Designing a minibinder for a universal stress protein

How does a small protein grip a surface where greasy side chains, charged groups and exposed backbone lie close together? It has to shield the greasy parts from water while giving each polar group it covers a new partner. That is the problem posed here by a universal stress protein from an Eggerthellaceae bacterium.

The target sequence: MMITKGASMAHYNKILAALDSGDTQLAVARRALSIAHDDHAEVLFVHIVDSTELEQARVDIVHYTETCKQAIEENLAEQLDTAAKDECIPAVNILVRGGIVNEALSIVAKDFNPDLVICGVRGLSGIKYAFLGSVSTYLVRHMECDVLVVRPEMLDEAKDL

The starting binder, 63 residues long: MLELFVYDRDGNLVDVEDDPDAIAARVRRAPAVLFHPDDGLDRPRLIGSPGDPDVEVVIRAPR

Predicted complex (target, then binder):
Amino acid sequence: MMITKGASMAHYNKILAALDSGDTQLAVARRALSIAHDDHAEVLFVHIVDSTELEQARVDIVHYTETCKQAIEENLAEQLDTAAKDECIPAVNILVRGGIVNEALSIVAKDFNPDLVICGVRGLSGIKYAFLGSVSTYLVRHMECDVLVVRPEMLDEAKDL
Amino acid sequence: MLELFVYDRDGNLVDVEDDPDAIAARVRRAPAVLFHPDDGLDRPRLIGSPGDPDVEVVIRAPR
Repeated sequence: MMITKGASMAHYNKILAALDSGDTQLAVARRALSIAHDDHAEVLFVHIVDSTELEQARVDIVHYTETCKQAIEENLAEQLDTAAKDECIPAVNILVRGGIVNEALSIVAKDFNPDLVICGVRGLSGIKYAFLGSVSTYLVRHMECDVLVVRPEMLDEAKDL
Repeated sequence: MLELFVYDRDGNLVDVEDDPDAIAARVRRAPAVLFHPDDGLDRPRLIGSPGDPDVEVVIRAPR
């Protein structure tokens, strides 16, 4: 059987992957890089540091965003190393900036012009967009491209979770 | 309001679900859900990895 994906349809070329510092980061990154491999797409990972958090902590935004970027690089080290060796993925970049999360994501998305946005959410329970995580709801409602919402990997046996 | 469109690996539409409870049941099992914004066409774009049976596609209803 011949798989004819994209026979009359476009595939993704530019993937924006919105990362939080929570438990969905790995799932989002793994999915983004898997699609990028298949589609030969570039990936921009984006993490927004909430500006109100920075003001309350009285931290230097430049130093703090660099610390956050290093933490992401450490958490995703295996995935990023694999992607760097993958000839099918033309580019992988990480952007960390401060701002009001939804506004900053919109600015980055307008600048990058993705045709796929990927984000995480803790649970996909509820069909009326009653998900926890205001970022995924915002992206689904406001992005002009496809939005893929992923959740953390869960065990089939929910005995300890 | 919402419709869940199910496509096979060849891109053929094989099911359409509009019952909220049935949609919720499918989405609850999926590790990922794709939201397609374009409602000028009834068929979403296939993503490059969706030989993956774990991706469900939801078409947003016009507002």

All structures and binding changes here are computed predictions, not observations. The starting binder has no dependable placement on the target. It is the first running best, and each trial mutates whichever binder holds that place.

Q: Would glutamate in place of Ala30, tyrosine in place of Val33 and phenylalanine in place of Leu46 hurt how this binder sticks to the target?

A: Yes, they are predicted to hurt. Position 33 is on the binder's third strand and the others are in loops. All three side chains grow, but neither design docks reliably, so no contact explains the loss. The start stays.

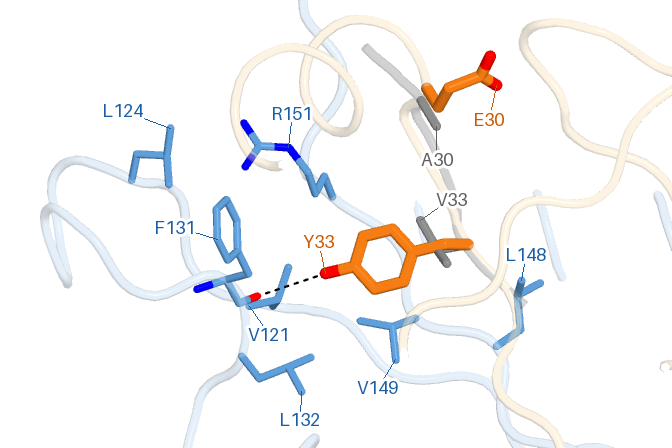
Tyrosine in place of Val33 and glutamate in place of Ala30 near target Phe131, Val149 and Arg151, with old side chains gray, new ones orange and target residues blue. Dashes in these pictures mark polar contacts in a single prediction; a bond that most other predictions lack is treated as absent in the text.

Q: Suppose glutamate in place of Leu34 and asparagine in place of Pro37 were introduced. What would happen to binding?

A: It would probably weaken, the model predicts. Both mutations make the third strand more polar, perhaps removing useful greasy surface, though there is still no clear placement to judge from. Neither is kept.

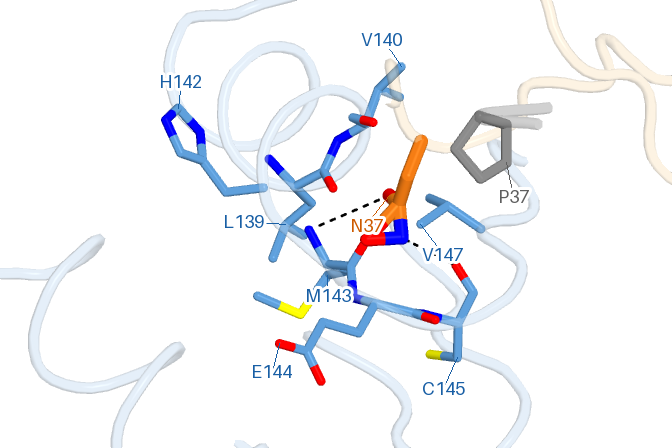
Asparagine in place of Pro37, with target Val140, Glu144 and Cys145.

Q: Is binding gained or reduced with proline in place of Ala32 and isoleucine in place of Phe35?

A: Reduced, by prediction. Both sit on the third strand, where proline removes a backbone hydrogen bond donor and isoleucine removes an aromatic ring. With docking unresolved, the cause stays open, and the start remains the running best.

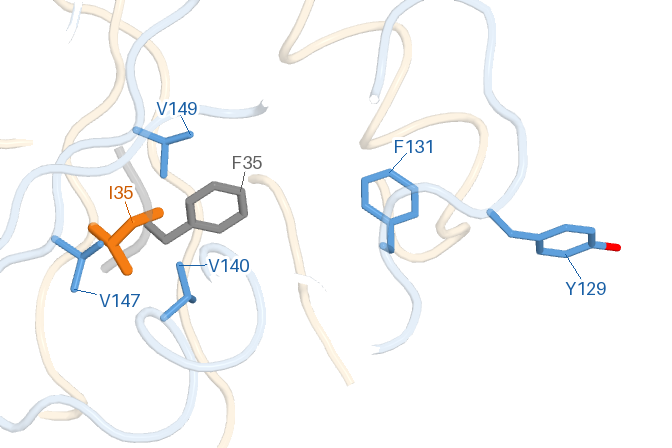
Isoleucine in place of Phe35, with target Tyr129, Val140 and Val149.

Q: Would alanine in place of Asp10, glutamine in place of Arg29 and lysine in place of Gly48 hurt binding?

A: No, little real effect is expected. This variant does find a placement, but its loop residue Lys48 only grazes target Met9 and Asp38. Ala10, in another loop, and Gln29, on the helix, hold nothing steadily. The start stays.

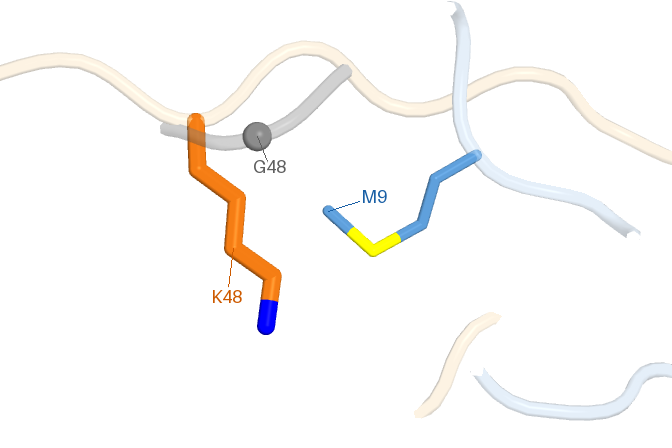
Lysine in place of Gly48 near target Met9, with the old binder overlaid on the new placement.

Q: Suppose the binder had phenylalanine in place of Leu2, asparagine in place of Arg29 and lysine in place of Pro44. What would happen?

A: Probably little change in predicted binding. The loops gain an aromatic ring and a positive charge while the helix loses a charge, yet no trustworthy interface emerges. None is carried forward.

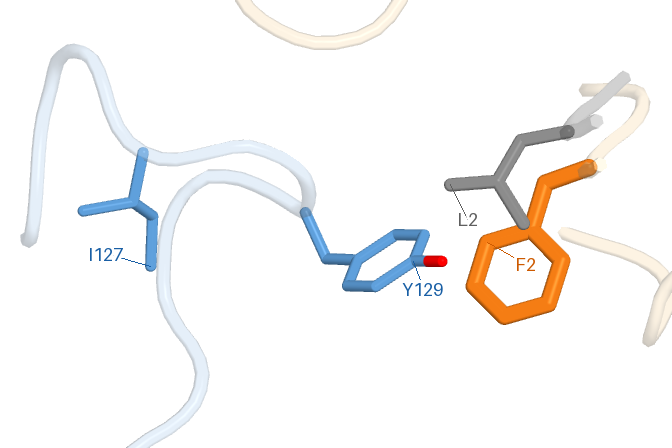
Phenylalanine in place of Leu2, with target Ile127 and Tyr129.

Q: Is binding gained or reduced with serine in place of Ala32, glutamine in place of His36 and proline in place of Leu46?

A: Gained, by a large predicted margin. The previously unplaced binder now has a defined interface. On its third strand, Ser32 hydrogen bonds to target Arg31 and rests against target Val150, while Gln36 lies against target Asp146 and hydrogen bonds to it. In the loop, Pro46 nestles against target Met9 and pairs backbone to backbone with target Ala10.

The polar side chains plausibly align the strand while proline stiffens the loop, but the credit cannot be divided. All three enter the new running best.

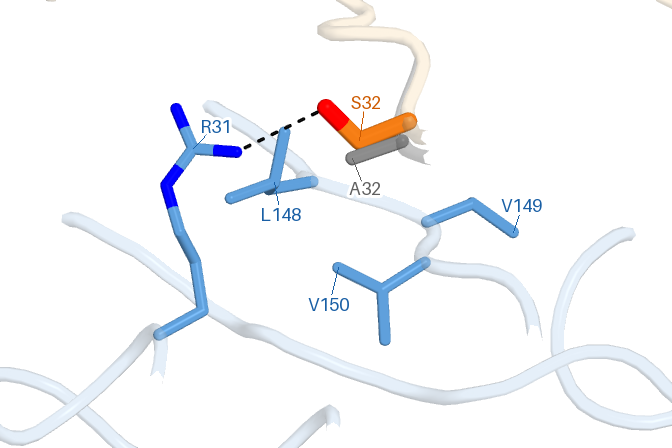
Serine in place of Ala32, with target Arg31 and Val150.

Q: Would glycine in place of Asp10, valine in place of Pro31 and leucine in place of Pro50 hurt binding?

A: Yes, these loop mutations are predicted to hurt badly. Val31 keeps the backbone bond to target Arg151, Leu50 reaches target Tyr12 and Ile35, and Gly10 loses a faint touch on target Met9. Meanwhile binder Arg45 leaves target Ser8 and Met9 for a salt bridge with target Asp146, which loses its hydrogen bond to binder Gln36. Looser loops may allow this rearrangement. The variant is dropped.

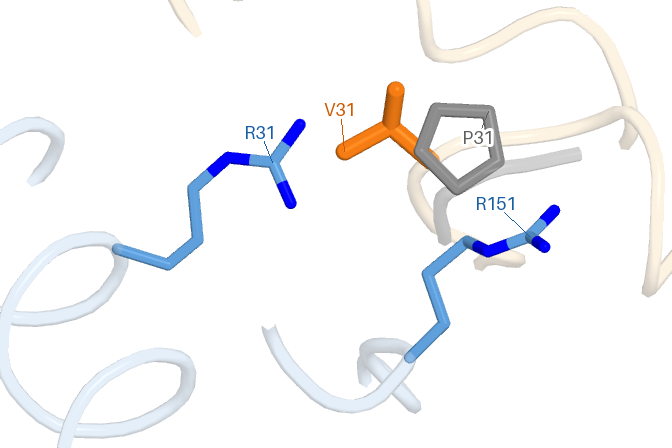
Valine in place of Pro31, with target Arg31 and Arg151.

Q: Suppose glycine in place of Pro31, valine in place of Gln36 and isoleucine in place of Pro46 were introduced. What would happen?

A: Predicted binding would weaken greatly. Valine's side chain cannot replace glutamine's hydrogen bond to target Asp146, which now pairs with binder Arg45. Ile46 adds contacts with target Ala7 and Ser8, but the binder shifts: Leu2 leaves target Tyr129, and Val27 and Ala30 lose their hydrogen bonds to target Arg151, although Gly31 keeps its own. The gains apparently fail to cover the losses, and nothing is kept.

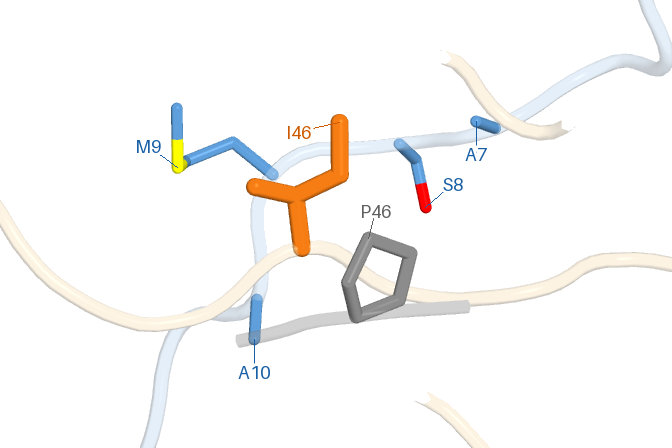
Isoleucine in place of Pro46, with target Ala7 through Ala10.

Q: Is binding gained or reduced with serine in place of Asp10 and glutamine in place of Arg45?

A: Reduced, in the model. Like the loop residues they replace, Ser10 brushes target Met9 and Gln45 lies along target Ser8, Met9 and Ala10. The contacts do not explain the decline, and the running best stands.

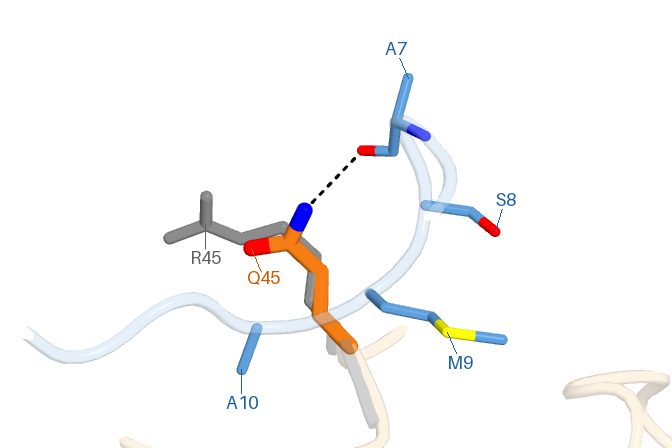
Glutamine in place of Arg45, with target Ala7 through Ala10.

Q: Would tyrosine in place of Pro31, leucine in place of Pro46 and phenylalanine in place of Arg63 hurt binding?

A: Yes, a severe loss is predicted, and the binder no longer docks reliably. The prolines make backbone bonds with target Arg151 and Ala10, whereas terminal Arg63 only skims target Met143. Lost loop rigidity is therefore a reasonable guess. The mutations are discarded.

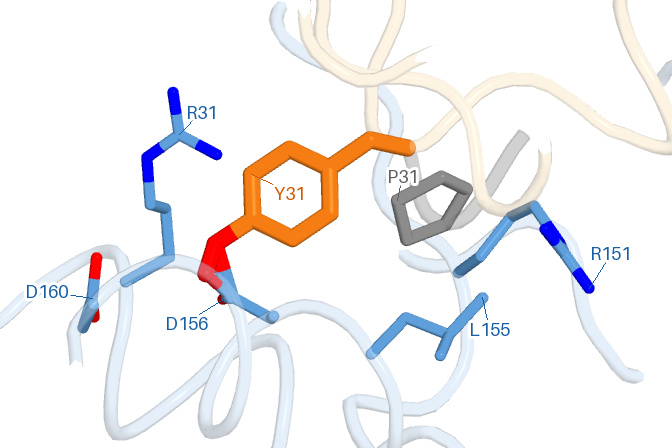
Tyrosine in place of Pro31, with target Arg31, Arg151 and Leu155.

Q: Suppose the binder had glutamate in place of Arg45, arginine in place of Ile59 and glycine in place of Ala61. What would happen?

A: Binding would be expected to weaken sharply. No clear placement survives. Glutamate reverses the charge beside target Ser8 through Ala10. On the fourth strand, arginine puts a charge where isoleucine grazes target Phe131, and glycine may loosen the fold. Any could contribute, and none is kept.

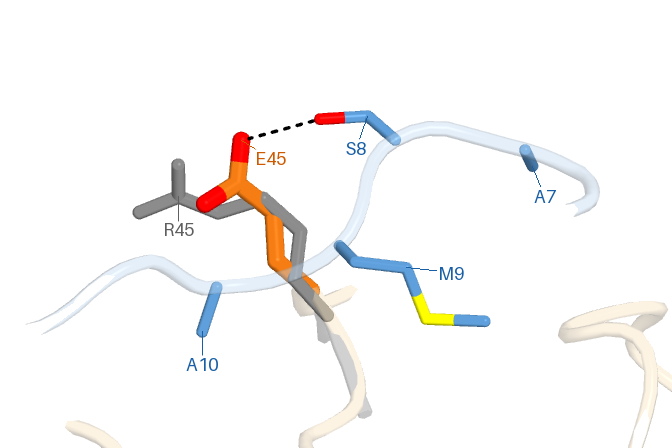
Glutamate in place of Arg45, with target Ala7 through Ala10.

Q: Is binding gained or reduced with threonine in place of Pro20, serine in place of Pro37 and histidine in place of Arg63?

A: Reduced, as computed. Thr20 on the helix gains contact with target Lys128, while His63 loses a glancing one with target Met143. Pro37 sits against target Cys145 and Asp146, but serine scarcely reaches the latter. That lost packing may outweigh the gain. The running best stays.

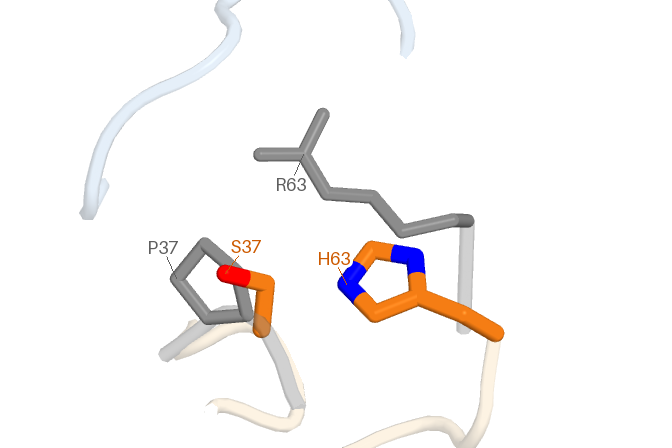
Histidine in place of Arg63 and serine in place of Pro37, with the old binder overlaid on the new placement and no target residue near enough to draw.

Q: Would glycine in place of Pro20, methionine in place of Gln36 and lysine in place of Ile47 hurt binding?

A: Yes, they are predicted to hurt greatly, leaving the placement uncertain. Loop residue Ile47 fits against target Tyr12, Ile35 and Leu148, a greasy patch likely to suit lysine poorly. Methionine cannot supply glutamine's hydrogen bond to target Asp146, and Pro20 has no lasting contact to lose. All are dropped.

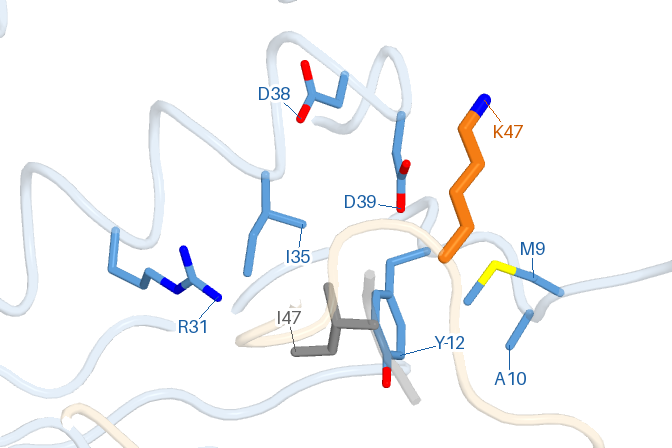
Lysine in place of Ile47, with target Tyr12, Ile35 and Asp38.

Q: Suppose aspartate in place of Phe35, valine in place of Arg45 and tyrosine in place of Pro46 were introduced. What would happen?

A: Modelled binding would fall steeply, with no dependable docking. Phe35 covers target Leu132, Val140 and Val149, where burying aspartate's charge is probably costly. The other mutations alter the loop lying along target Ser8 through Ala10, so the blame may be shared. The running best is unchanged.

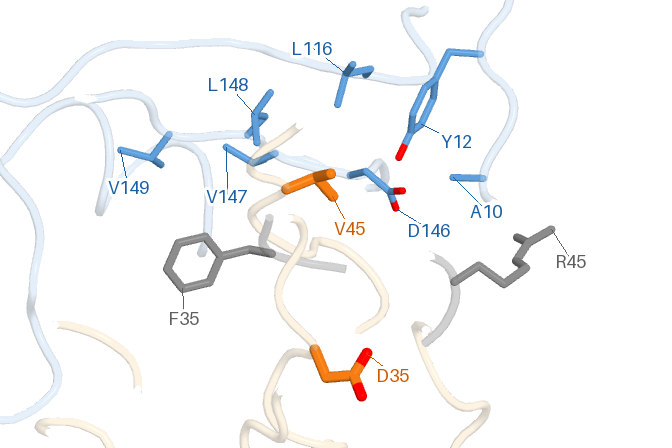
Aspartate in place of Phe35 and valine in place of Arg45, overlaid on the earlier design's placement, with target Ala10, Val147 and Val149.

Q: Is binding gained or reduced with glutamine in place of Arg28, valine in place of Ser32 and isoleucine in place of Arg45?

A: Greatly reduced, by prediction, and the placement is lost. Valine lacks the hydroxyl that serine can offer target Arg31, and branched isoleucine may fit less well along target Ser8 through Ala10. Helix residue Arg28 has only light contacts to lose, with target Ser125, Gly126 and Arg151. Nothing carries forward.

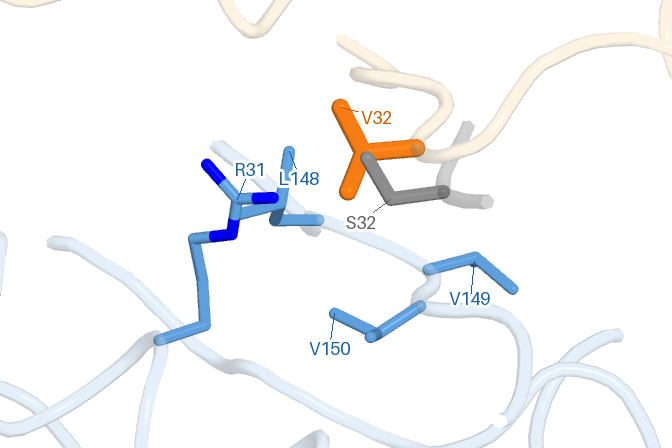
Valine in place of Ser32, with target Arg31 and Val150.

Q: Would aspartate in place of Leu2, alanine in place of Pro53 and glutamate in place of Val55 hurt binding?

A: No, they are actually predicted to help. Position 2, near the chain's start, gives up its packing against target Tyr129. Positions 53, in a loop, and 55, on the fourth strand, make no steady contact before or after. Binder Ser49 gains a backbone hydrogen bond to target Arg31, so the benefit may be indirect. All three join the running best.

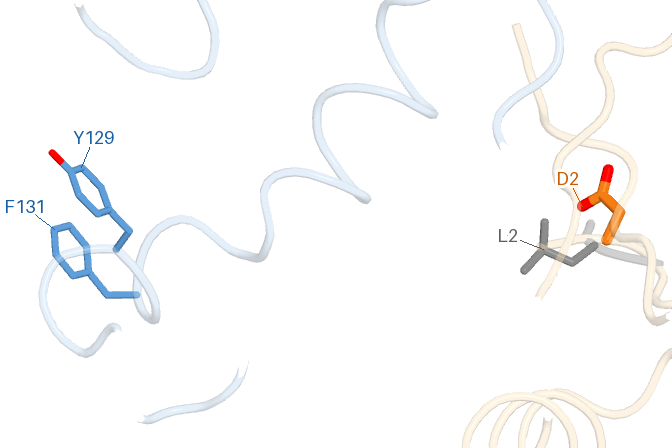
Aspartate in place of Leu2, with target Tyr129 and Phe131.

Q: Suppose the binder had valine in place of Ile59 and leucine in place of Ala61. What would happen?

A: Binding would be expected to improve. Neither fourth-strand position holds the target steadily beforehand. Now Val59 brushes target Tyr129 and the longer Leu61 reaches target Val140. Binder Ile23 and Val27 also settle onto target Tyr129, though Pro37 leaves target Asp146 and Ile47 leaves target Tyr12. Better hydrophobic coverage plausibly explains the gain, and the pair joins the running best.

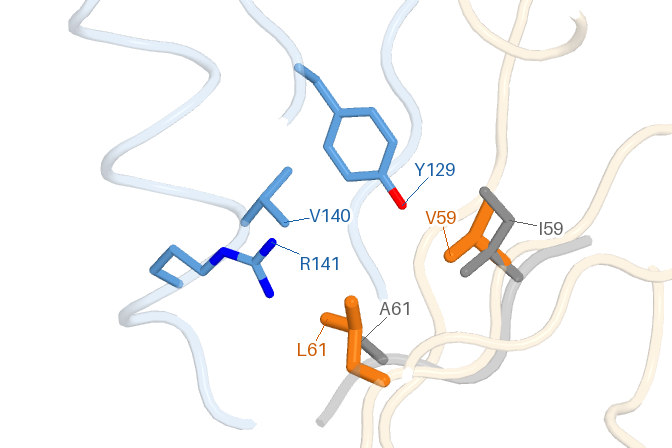
Leucine in place of Ala61 and valine in place of Ile59, with target Tyr129, Val140 and Arg141.

Q: Is binding gained or reduced with threonine in place of Asp18 and alanine in place of Arg28?

A: Neither; predicted binding is about the same. Loop position 18 makes no lasting contact either way. Ala28 loses arginine's packing against target Phe131 but keeps the backbone bond to target Arg151. Binder Pro37 and Ile47 regain target Asp146 and Tyr12, perhaps compensating. The running best stands.

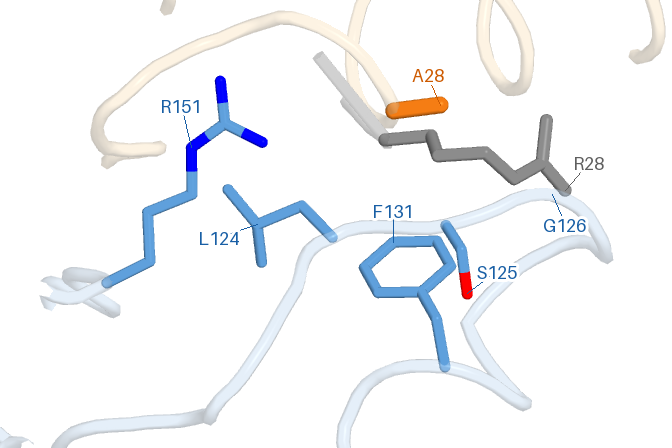
Alanine in place of Arg28, with target Phe131 and Arg151.

The overall best design carries Asp2, Ser32, Gln36, Pro46, Ala53, Glu55, Val59 and Leu61. It is predicted to bind far better than the start, with a confidently modelled interface.

Its sequence: MDELFVYDRDGNLVDVEDDPDAIAARVRRAPSVLFQPDDGLDRPRPIGSPGDADEEVVVRLPR

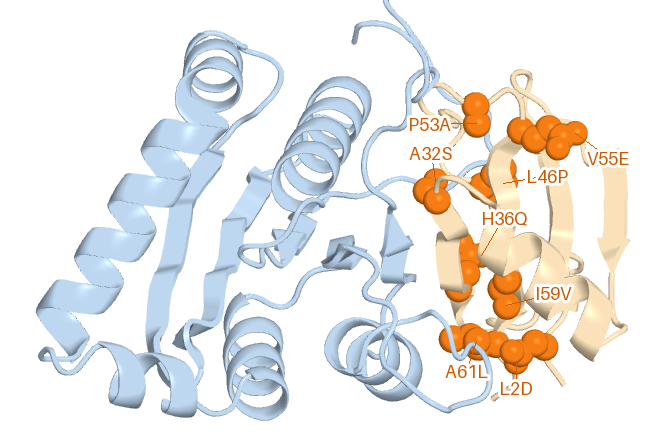
The whole final complex, with the target pale blue, the binder pale orange and side chains that differ from the start as orange spheres.

What does this target want from a binder? The predictions favor a strand that pairs with the target's own, through backbone bonds from binder Val33 and Phe35 to target Val149 and Val147. Neutral hydrogen bonding side chains flank this pairing: small Ser32 for target Arg31 and longer Gln36 for target Asp146. The binder's backbone also holds target Arg151 through positions 28, 30 and 31, and target Arg31 through Ser49.

Around that strand, the predictions favor hydrophobic side chains. Binder Phe35 and Leu61 cover target Val140, Leu34 and Ile47 cover target Leu148, Pro37 meets target Cys145, and Ile23 and Val27 cover target Tyr129. Binder Arg45 and Pro46 supply a long side chain and a rigid ring beside target Met9. In the final model, binder Asp2 also forms a salt bridge with target Lys128 and a hydrogen bond to target Tyr129, though neither appears when it is first introduced.

The predictions disfavor charges at binder positions 34, 35 and 47, nonpolar replacements for Ser32 or Gln36, and giving up Arg45 or the prolines at 31, 37 and 46. Because every mutation is tested alongside others, these preferences are inferences from groups of changes.